Editing a minibinder against a CHC2 zinc finger protein

The target is a CHC2 zinc finger domain-containing protein from Phocaeicola.

Target sequence: MTIDEIKSVSIYQWMQENNYGSGTKRGKNVFYNSPLRSESDPSFVVNTKDNLWHDFGSRDGGNLINLVEKLNPSWSEHQVLSYLENQIREKNLQFNEDYNARIKEEEEEKQQWLEGKCAEREEQLNQEAHCLLQGLHTPEGCSIQSEHLPFHDKCKEE

Starting binder sequence: SMLDRLGLRLMRAMHDGKYDEAIRILREILEAAKSASREDIEIAIYHIRQIADGPPEEPMDRTIRELERLL

The two are predicted to dock like this:
């Protein structure tokens, strides 16, 4: 799995499957006693809209990878990622729907922007080719400054 | 700091569903922020934003806006 796929896994479900319970849900926020500190103070929140956690007592926060790092401070990054990949498979952990919807929208917007840039570049290249042909028939010619092929192959790939 | 203690009190009130108390604590945060450093105000805004996606949403959003005006 990629790091981005692991970050998309529901922290709320992860908490449930790791015996932290269902918490206290208030809108998009789920409150817990901190798993990082003493059990007597409800200072830990999971925001299910952004798929992030925050601990007000320690001023810490982050994604699921950061949470596992904080719970296991002696582990390397590789150990944290391997642990999570195994848990995701074994516990059938699901992606956060709100987070994934926003990421998908951001990717679609980026893709549309890239497609627009490729279309602009193709039109520019067509105009440059047209100017070159007119330069062959007209003494003034046309200015064409490109010395190498543009990145057309990137656009074709995605 | 005073804003740190108020933030923890806000968290407890929100966890317990004591929204009238949460609104009173938000007012205390605004008053304490008038004499707080810029850094402490920014931290308070950050913390309130992390719990603003639930009740009581309007007092939370209003408090964020008022804190931002102090910057």
């Amino acid at each position: 799995m990629t790091i981005d796929e692991i970050k998309s896994v529901s922290i709320y479900q992860w908490m449930q499957e790791n015996n932290y319970g269902s918490g206290t849900k208030r809108g998009k926020n789920v409150f817990y006693n901190s798993p990082l500190r003493s059990e007597s103070d409800p200072s830990f929140v999971v925001n299910t809209k952004d798929n992030l956690w925050h601990d007000f007592g320690s001023r810490d926060g982050g994604n699921l990878i950061n949470l596992v790092e904080k719970l296991n401070p002696s582990w390397s990054e590789h150990q944290v990622l391997s642990y999570l990949e195994n848990q995701i498979r074994e516990k059938n952990l699901q992606f956060n729907e709100d987070y994934n919807a926003r990421i998908k929208e951001e990717e679609e917007e980026k893709q549309q922007w890239l497609e627009g840039k490729c279309a602009e570049r193709e039109e520019q290249l067509n105009q440059e080719a047209h100017c070159l042909l007119q330069g062959l028939h007209t003494p003034e010619g046309c200015s064409i400054q490109s010395e190498h092929l543009p990145f057309h192959d990137k656009c074709k790939e995605e | 700091s005073m804003l740190d203690r108020l933030g923890l009190r806000l968290m407890r009130a929100m966890h317990d569903g004591k929204y009238d108390e949460a609104i009173r604590i938000l007012r205390e945060i605004l008053e304490a922020a008038k004499s707080a450093s810029r850094e402490d105000i920014e931290i308070a805004i950050y913390h309130i934003r992390q719990i603003a996606d639930g009740p009581p949403e309007e007092p939370m959003d209003r408090t964020i806006r008022e804190l931002e005006r102090l910057l």

All structures and binding outcomes described here are computed, not measured in a laboratory.

What happens when the starting binder takes M11T in helix 1 and P55Y in a loop?

Result: The pair is strongly disfavored by the calculation. The binder's M11 lies against target F31, S43 and F56, while its P55 only grazes target R26 and G27. The variant cannot be placed reliably on the target. Threonine may be too short to replace methionine, but the two edits are not tested separately.

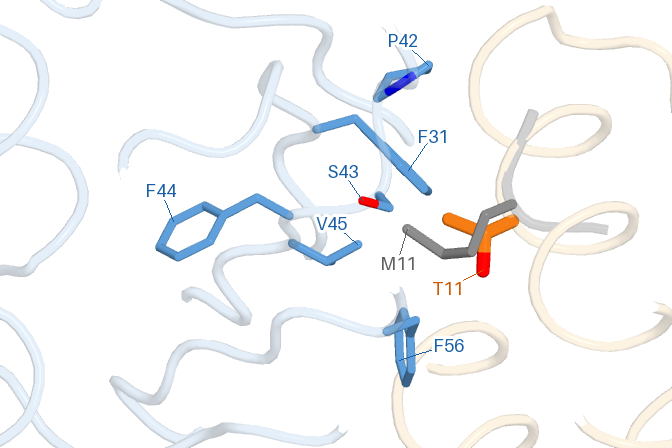
M11T near target F31, S43 and F56, with the old side chain in gray, the new one in orange and target residues in blue. These views use one predicted model apiece and draw its polar contacts as dashes; only those that persist from model to model count as bonds in the text.

How does I51Q, in helix 3, affect the binder?

Result: It is expected to hurt. Isoleucine touches target F31, V45 and F56. Glutamine keeps the backbone hydrogen bond to target N29, but of those three it reaches only F56. A polar amide probably suits this hydrophobic patch less well.

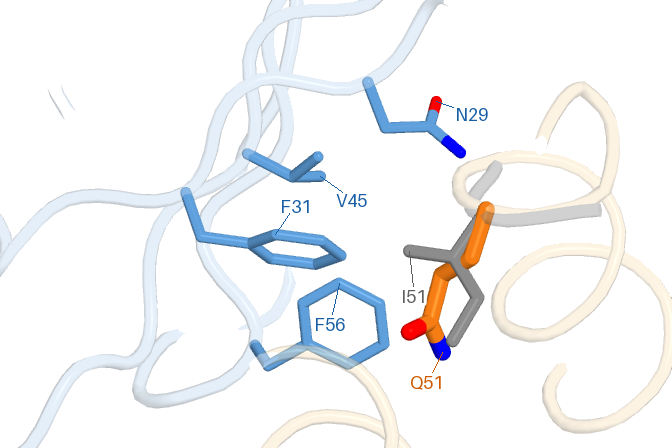
I51Q beside target N29, F31, V45 and F56.

What does M14Y do in helix 1?

Result: This variant is predicted to bind far more weakly. Methionine rests on target F31, and with tyrosine no dependable bound structure emerges. The rigid ring may not fit where a flexible chain does.

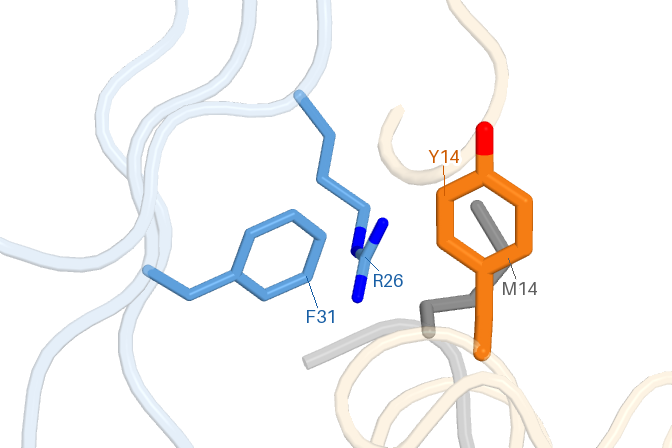
M14Y with target R26 and F31.

And H15L, at the next position along?

Result: The calculation disfavors it. Leucine still meets target F31 and P42, but histidine's backbone hydrogen bond to target R26 disappears, as does the one from binder I51 to target N29. Hydrophobic contact alone seems insufficient here.

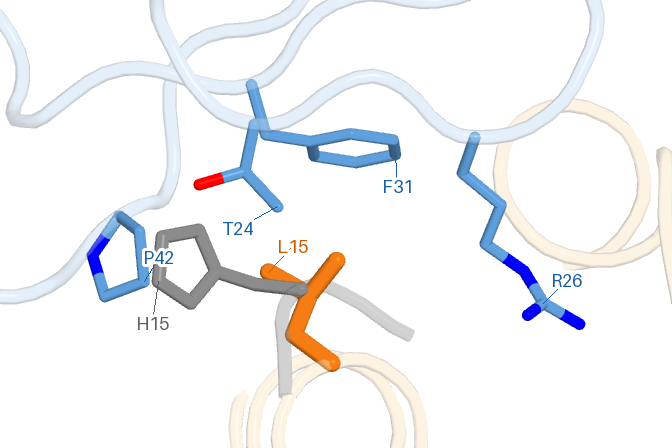
H15L among target T24, R26, F31 and P42.

What is the effect of L8W in helix 1?

Result: Predicted binding weakens. Leucine touches target F56, and tryptophan extends to target S43 and G57 as well. The contacts do not explain the decline, a reminder that covering more surface need not mean a better fit.

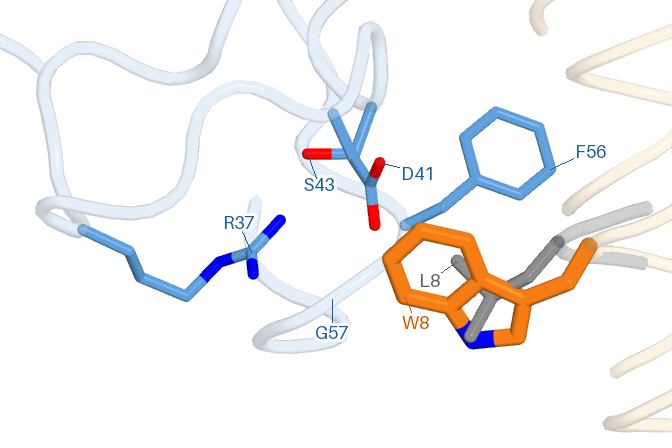
L8W near target S43, F56 and G57.

How does the same position respond to L8E?

Result: This edit is also expected to hurt. Glutamate gives up leucine's contact with target F56 and finds no lasting partner. Taken with the tryptophan variant, this suggests that the site prefers a moderately sized hydrophobic group. The starting binder remains the current lead.

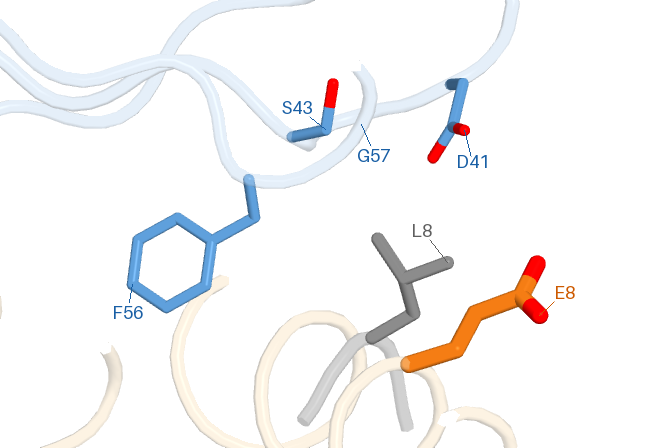
L8E with target D41, S43, F56 and G57.

What comes of pairing H15K in helix 1 with H47K in helix 3?

Result: The variant is predicted to bind much more tightly and becomes the current lead. Binder K15 keeps histidine's contacts with target R26, F31 and P42 and adds target T24. Binder K47 still lies on target F56, but now also hydrogen bonds to the backbone of target S58 and leans on target R59, despite their like charges.

Elsewhere, binder L8 reaches target S43 and binder R12 gains bonds to target E39 and D41, while binder M14 and I51 leave target F31. Lysine may suit these sites because its long carbon chain can pack while its tip stays available to water or polar partners. Neither edit can be credited alone.

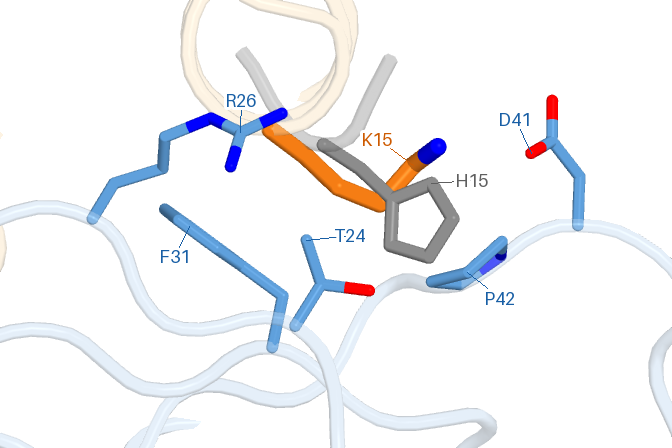
H15K beside target T24, R26, F31 and P42.

What if helix 3 now takes K47H and I51H?

Result: The combination is expected to hurt badly, and no trustworthy complex is modelled. It removes the lysine that bonds to target S58 and puts a polar ring where isoleucine meets target V45 and F56. Either change could be responsible.

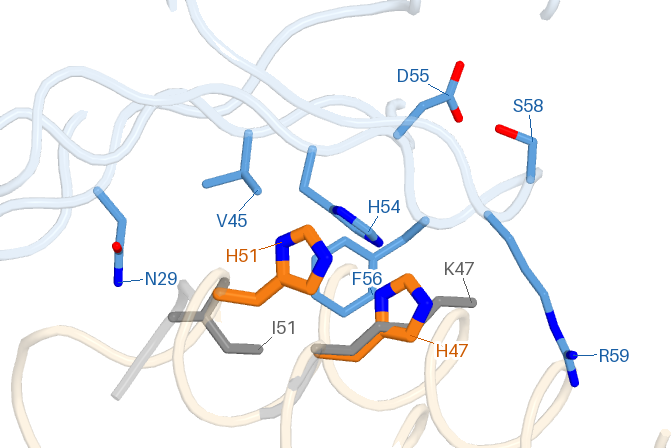
K47H and I51H laid onto the earlier design's pose, near target V45, F56, S58 and R59.

How does the binder fare with G7L in helix 1?

Result: The edit is favored by the calculation and joins the current lead. Glycine hardly reaches target F56, whereas leucine settles against its ring. Binder M11 also gains target V45, although the salt bridge from binder R12 to target E39 is lost. Added hydrophobic contact is a plausible cause, as is leucine's greater tendency to form a helix.

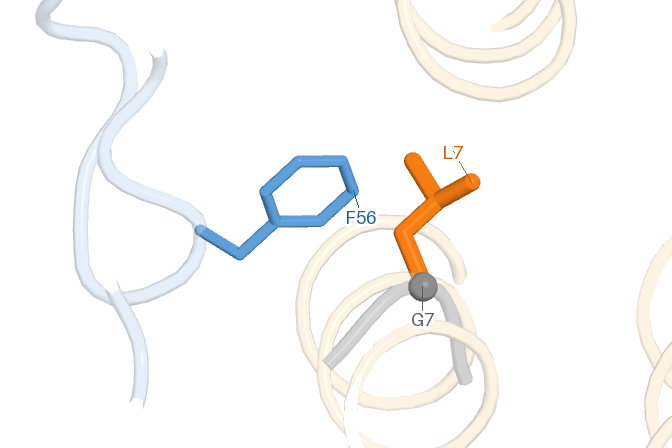
G7L next to target F56.

What follows from L8M in helix 1, I51M in helix 3 and D53N in the loop after it?

Result: Predicted binding is far weaker, with no reliable placement on the target. In the current lead, binder L8 and I51 both touch target F56, and binder D53 hydrogen bonds to the backbone of target K28. Methionine preserves hydrophobicity but changes shape, and asparagine removes a charge near a lysine. Their separate costs are unknown.

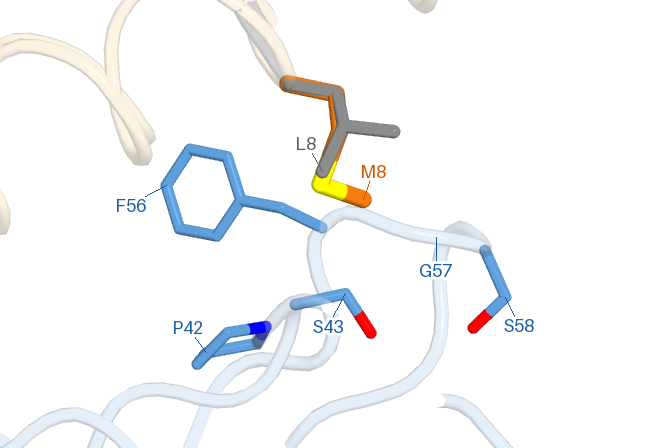
L8M laid onto the earlier design's pose, with target S43, F56 and G57.

What about D16N in helix 1 together with I51V in helix 3?

Result: The calculation strongly disfavors the pair. Binder position 16 only brushes target R26 with either residue. Valine at 51 retains target F56 but loses target V45 and the backbone hydrogen bond to target N29, which binder Q50 picks up. The shorter valine is the likelier cause, though the lost charge at 16 could matter too.

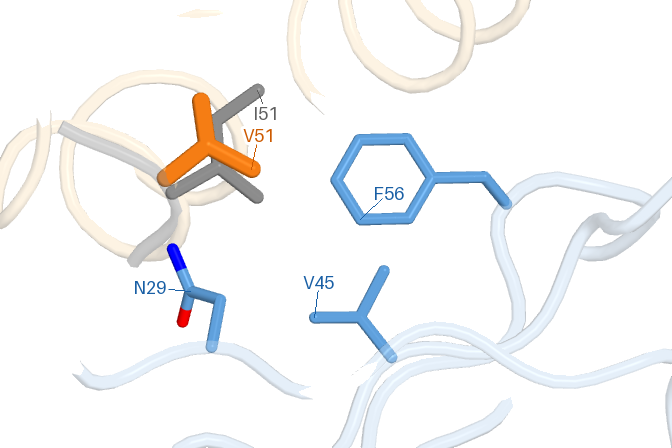
I51V with target N29, V45 and F56.

How do R12Y in helix 1, D40Q in helix 3 and the loop edit D53R work together?

Result: They are expected to hurt severely, leaving the bound arrangement uncertain. The edits remove the charges behind two salt bridges, binder R12 to target D41 and binder D40 to target R59. They also put a positive charge at a position next to target K28. Poorer charge matching is a reasonable inference.

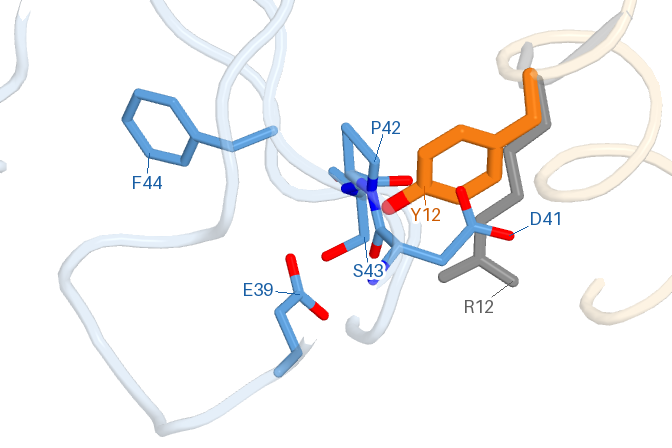
R12Y laid onto the earlier design's pose, near target E39, D41 and P42.

What happens with R12I in helix 1 and Q50D in helix 3?

Result: This variant is predicted to bind much more weakly, and its position on the target is unresolved. Isoleucine cannot reproduce arginine's salt bridge to target D41 or its hydrogen bonds to the target backbone at D41 and P42. Aspartate shortens and charges a residue that touches target H54 and bonds to target N47. Both edits may contribute.

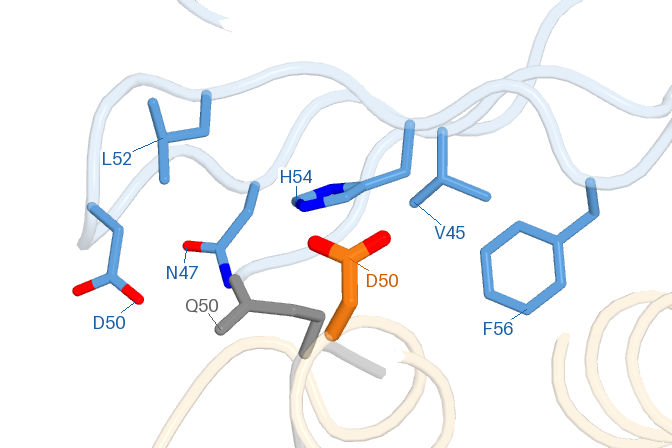
Q50D laid onto the earlier design's pose, near target N47, D50 and H54.

What is the outcome of R12Q in helix 1 plus E39K in helix 3 of the binder?

Result: The pair is heavily disfavored by the calculation. Glutamine keeps a hydrogen bond to the backbone of target P42 but loses hold of target D41. Binder E39 forms a salt bridge with target R59, while the lysine replacing it has no stable partner. Losing a charge pair on each helix probably explains the drop.

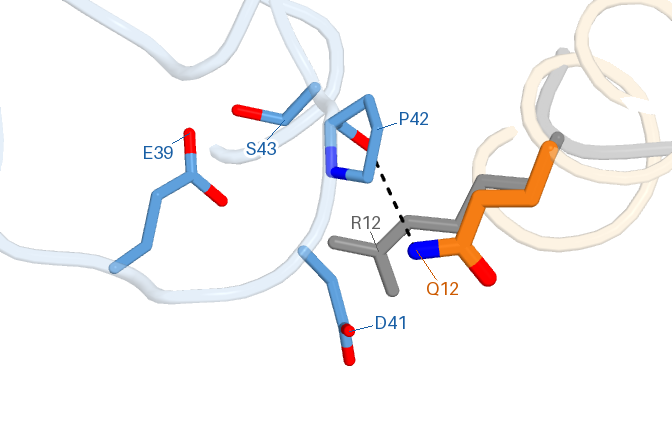
R12Q beside target E39, D41, P42 and S43.

How does helix 1 respond to L8M, R12H and D16V at once?

Result: Predicted binding falls sharply. Methionine preserves leucine's contacts with target S43 and F56, and binder position 16 still only skims target R26. Histidine, however, keeps none of arginine's bonds to target D41 and P42. That points toward R12H without isolating it, and the bonds from binder D4 to target R59 and binder K47 to target S58 also vanish.

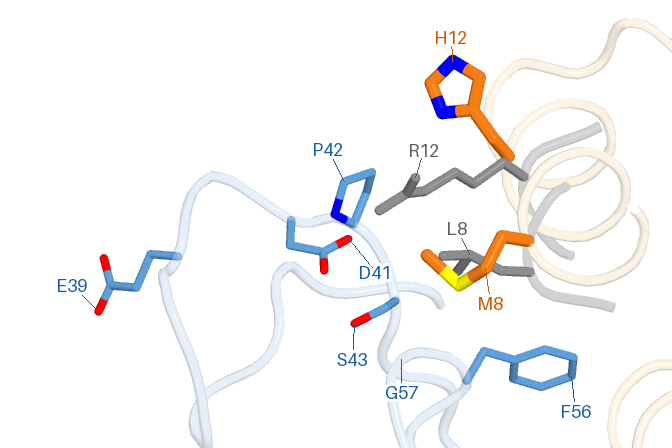
L8M and R12H with target D41, P42, S43 and F56.

What do I23V in helix 2, Q50F in helix 3 and A52K in the adjoining loop do?

Result: They are expected to help, and all three enter the current lead. Glutamine at binder position 50 touches target H54 and bonds to target N47. Phenylalanine spreads across target V45, N47, L52, W53, H54 and F56, with backbone hydrogen bonds to target K28 and N47.

Binder position 23 has no persistent target contact before or after, and position 52 keeps its backbone bond to target K28. Contacts from binder K15 to target T24 and binder I51 to target V45 are lost. The ring's fit on the target's strands is the most plausible source of the gain, although Q50F is never tested alone.

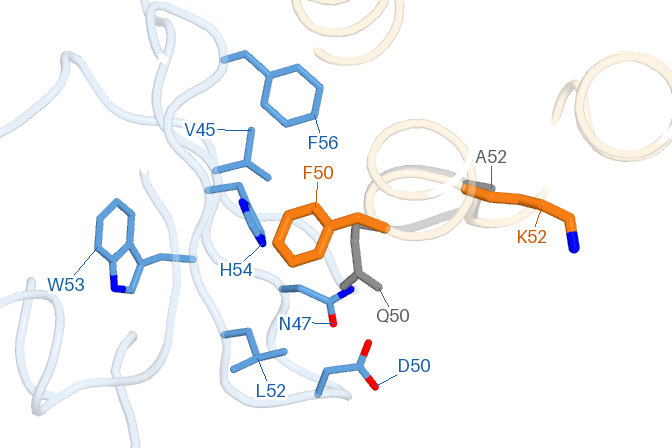
Q50F and A52K near target V45, N47, L52, W53, H54 and F56.

How does D53H, in that same loop, compare?

Result: Predicted binding is essentially unchanged, so the current lead keeps D53. Like aspartate, histidine touches target K28 and bonds to its backbone, now through its own backbone, and it also reaches target K49. Binder F50 and K52 lose their bonds to target K28, so gains and losses may cancel.

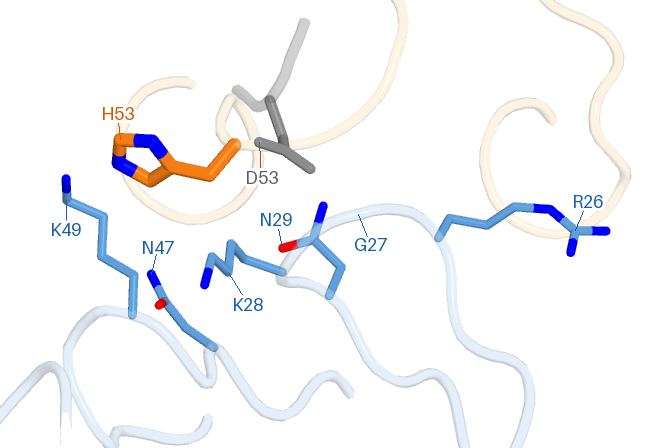
D53H beside target K28, N47 and K49.

What is the effect of D4E and M11N in helix 1?

Result: The calculation strongly disfavors them. Glutamate preserves the salt bridge to target R59. Asparagine still touches target F31 and F56 and adds a hydrogen bond to the backbone of target P42, but loses methionine's contacts with target S43 and V45. Binder L8 and R12 shed contacts too. A short polar group on this largely hydrophobic surface is the more likely problem.

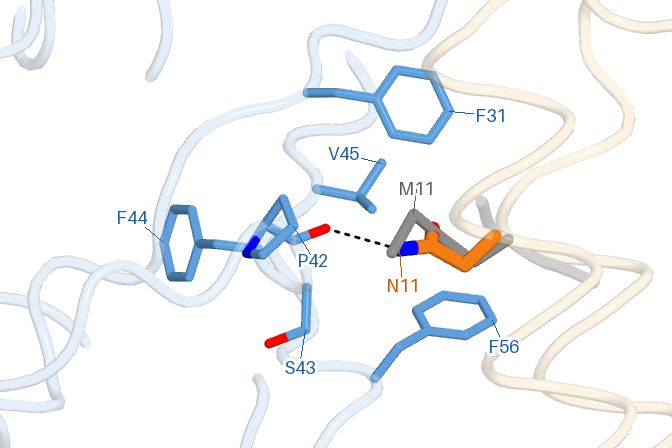
M11N among target F31, P42, S43, V45 and F56.

What happens when F50P in helix 3 accompanies the loop edits K52M and D53N?

Result: The variant is expected to bind far more weakly, and no convincing complex is predicted. Proline removes phenylalanine's broad contact with the target's strands and may distort the helix. The other edits change two residues that bond to target K28, so the cause cannot be narrowed to one.

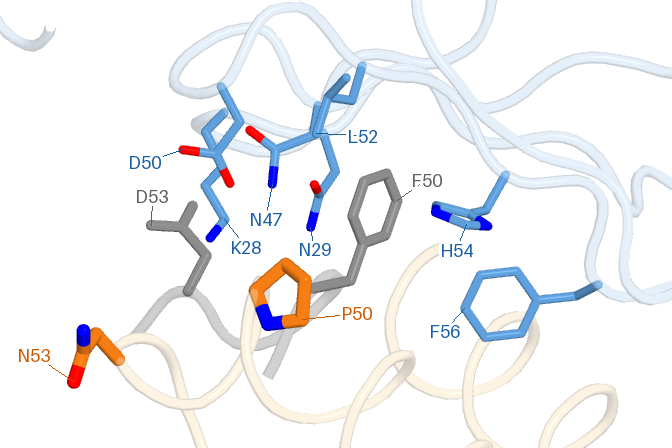
F50P and D53N laid onto the earlier design's pose, near target K28, N47, H54 and F56.

The best design overall carries G7L, H15K, I23V, H47K, Q50F and A52K, and is predicted to bind much more tightly than the starting binder.

Final binder sequence: SMLDRLLLRLMRAMKDGKYDEAVRILREILEAAKSASREDIEIAIYKIRFIKDGPPEEPMDRTIRELERLL

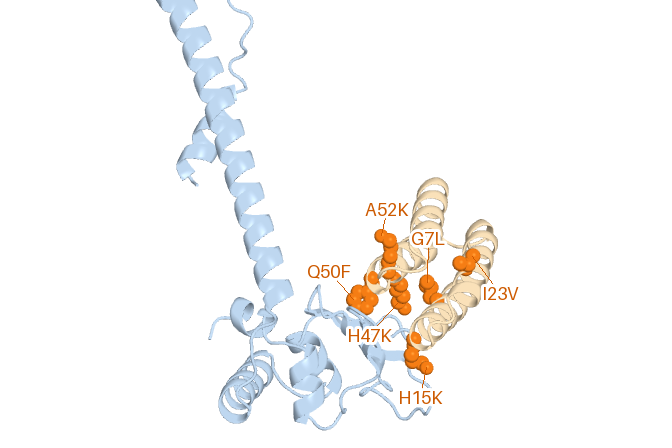
The whole final complex, with the target in pale blue, the binder in pale orange and side chains that differ from the start as orange spheres.

What does this target want from a binder? The predictions favor hydrophobic cover over target F31, V45 and F56 and the strand running from L52 to H54. On the binder, that means leucine at 7 and 8, methionine at 11, phenylalanine at 50 and isoleucine at 51.

Around that patch, they favor arginine at binder position 12 for target D41 and P42, and acidic residues at binder positions 4, 39 and 40 for target R59. Lysines at binder positions 15 and 47, introduced together, give the largest predicted gain. The binder's loop holds target K28 through hydrogen bonds involving the backbone, and accepts aspartate or histidine at 53.

The predictions argue against glutamate or tryptophan at binder position 8, tyrosine at 14, leucine at 15 and glutamine at 51. Variants with short polar residues at 11, aspartate or proline at 50, or any tested replacement of R12 or other replacement of I51 are strongly disfavored too, although that evidence comes from combined edits.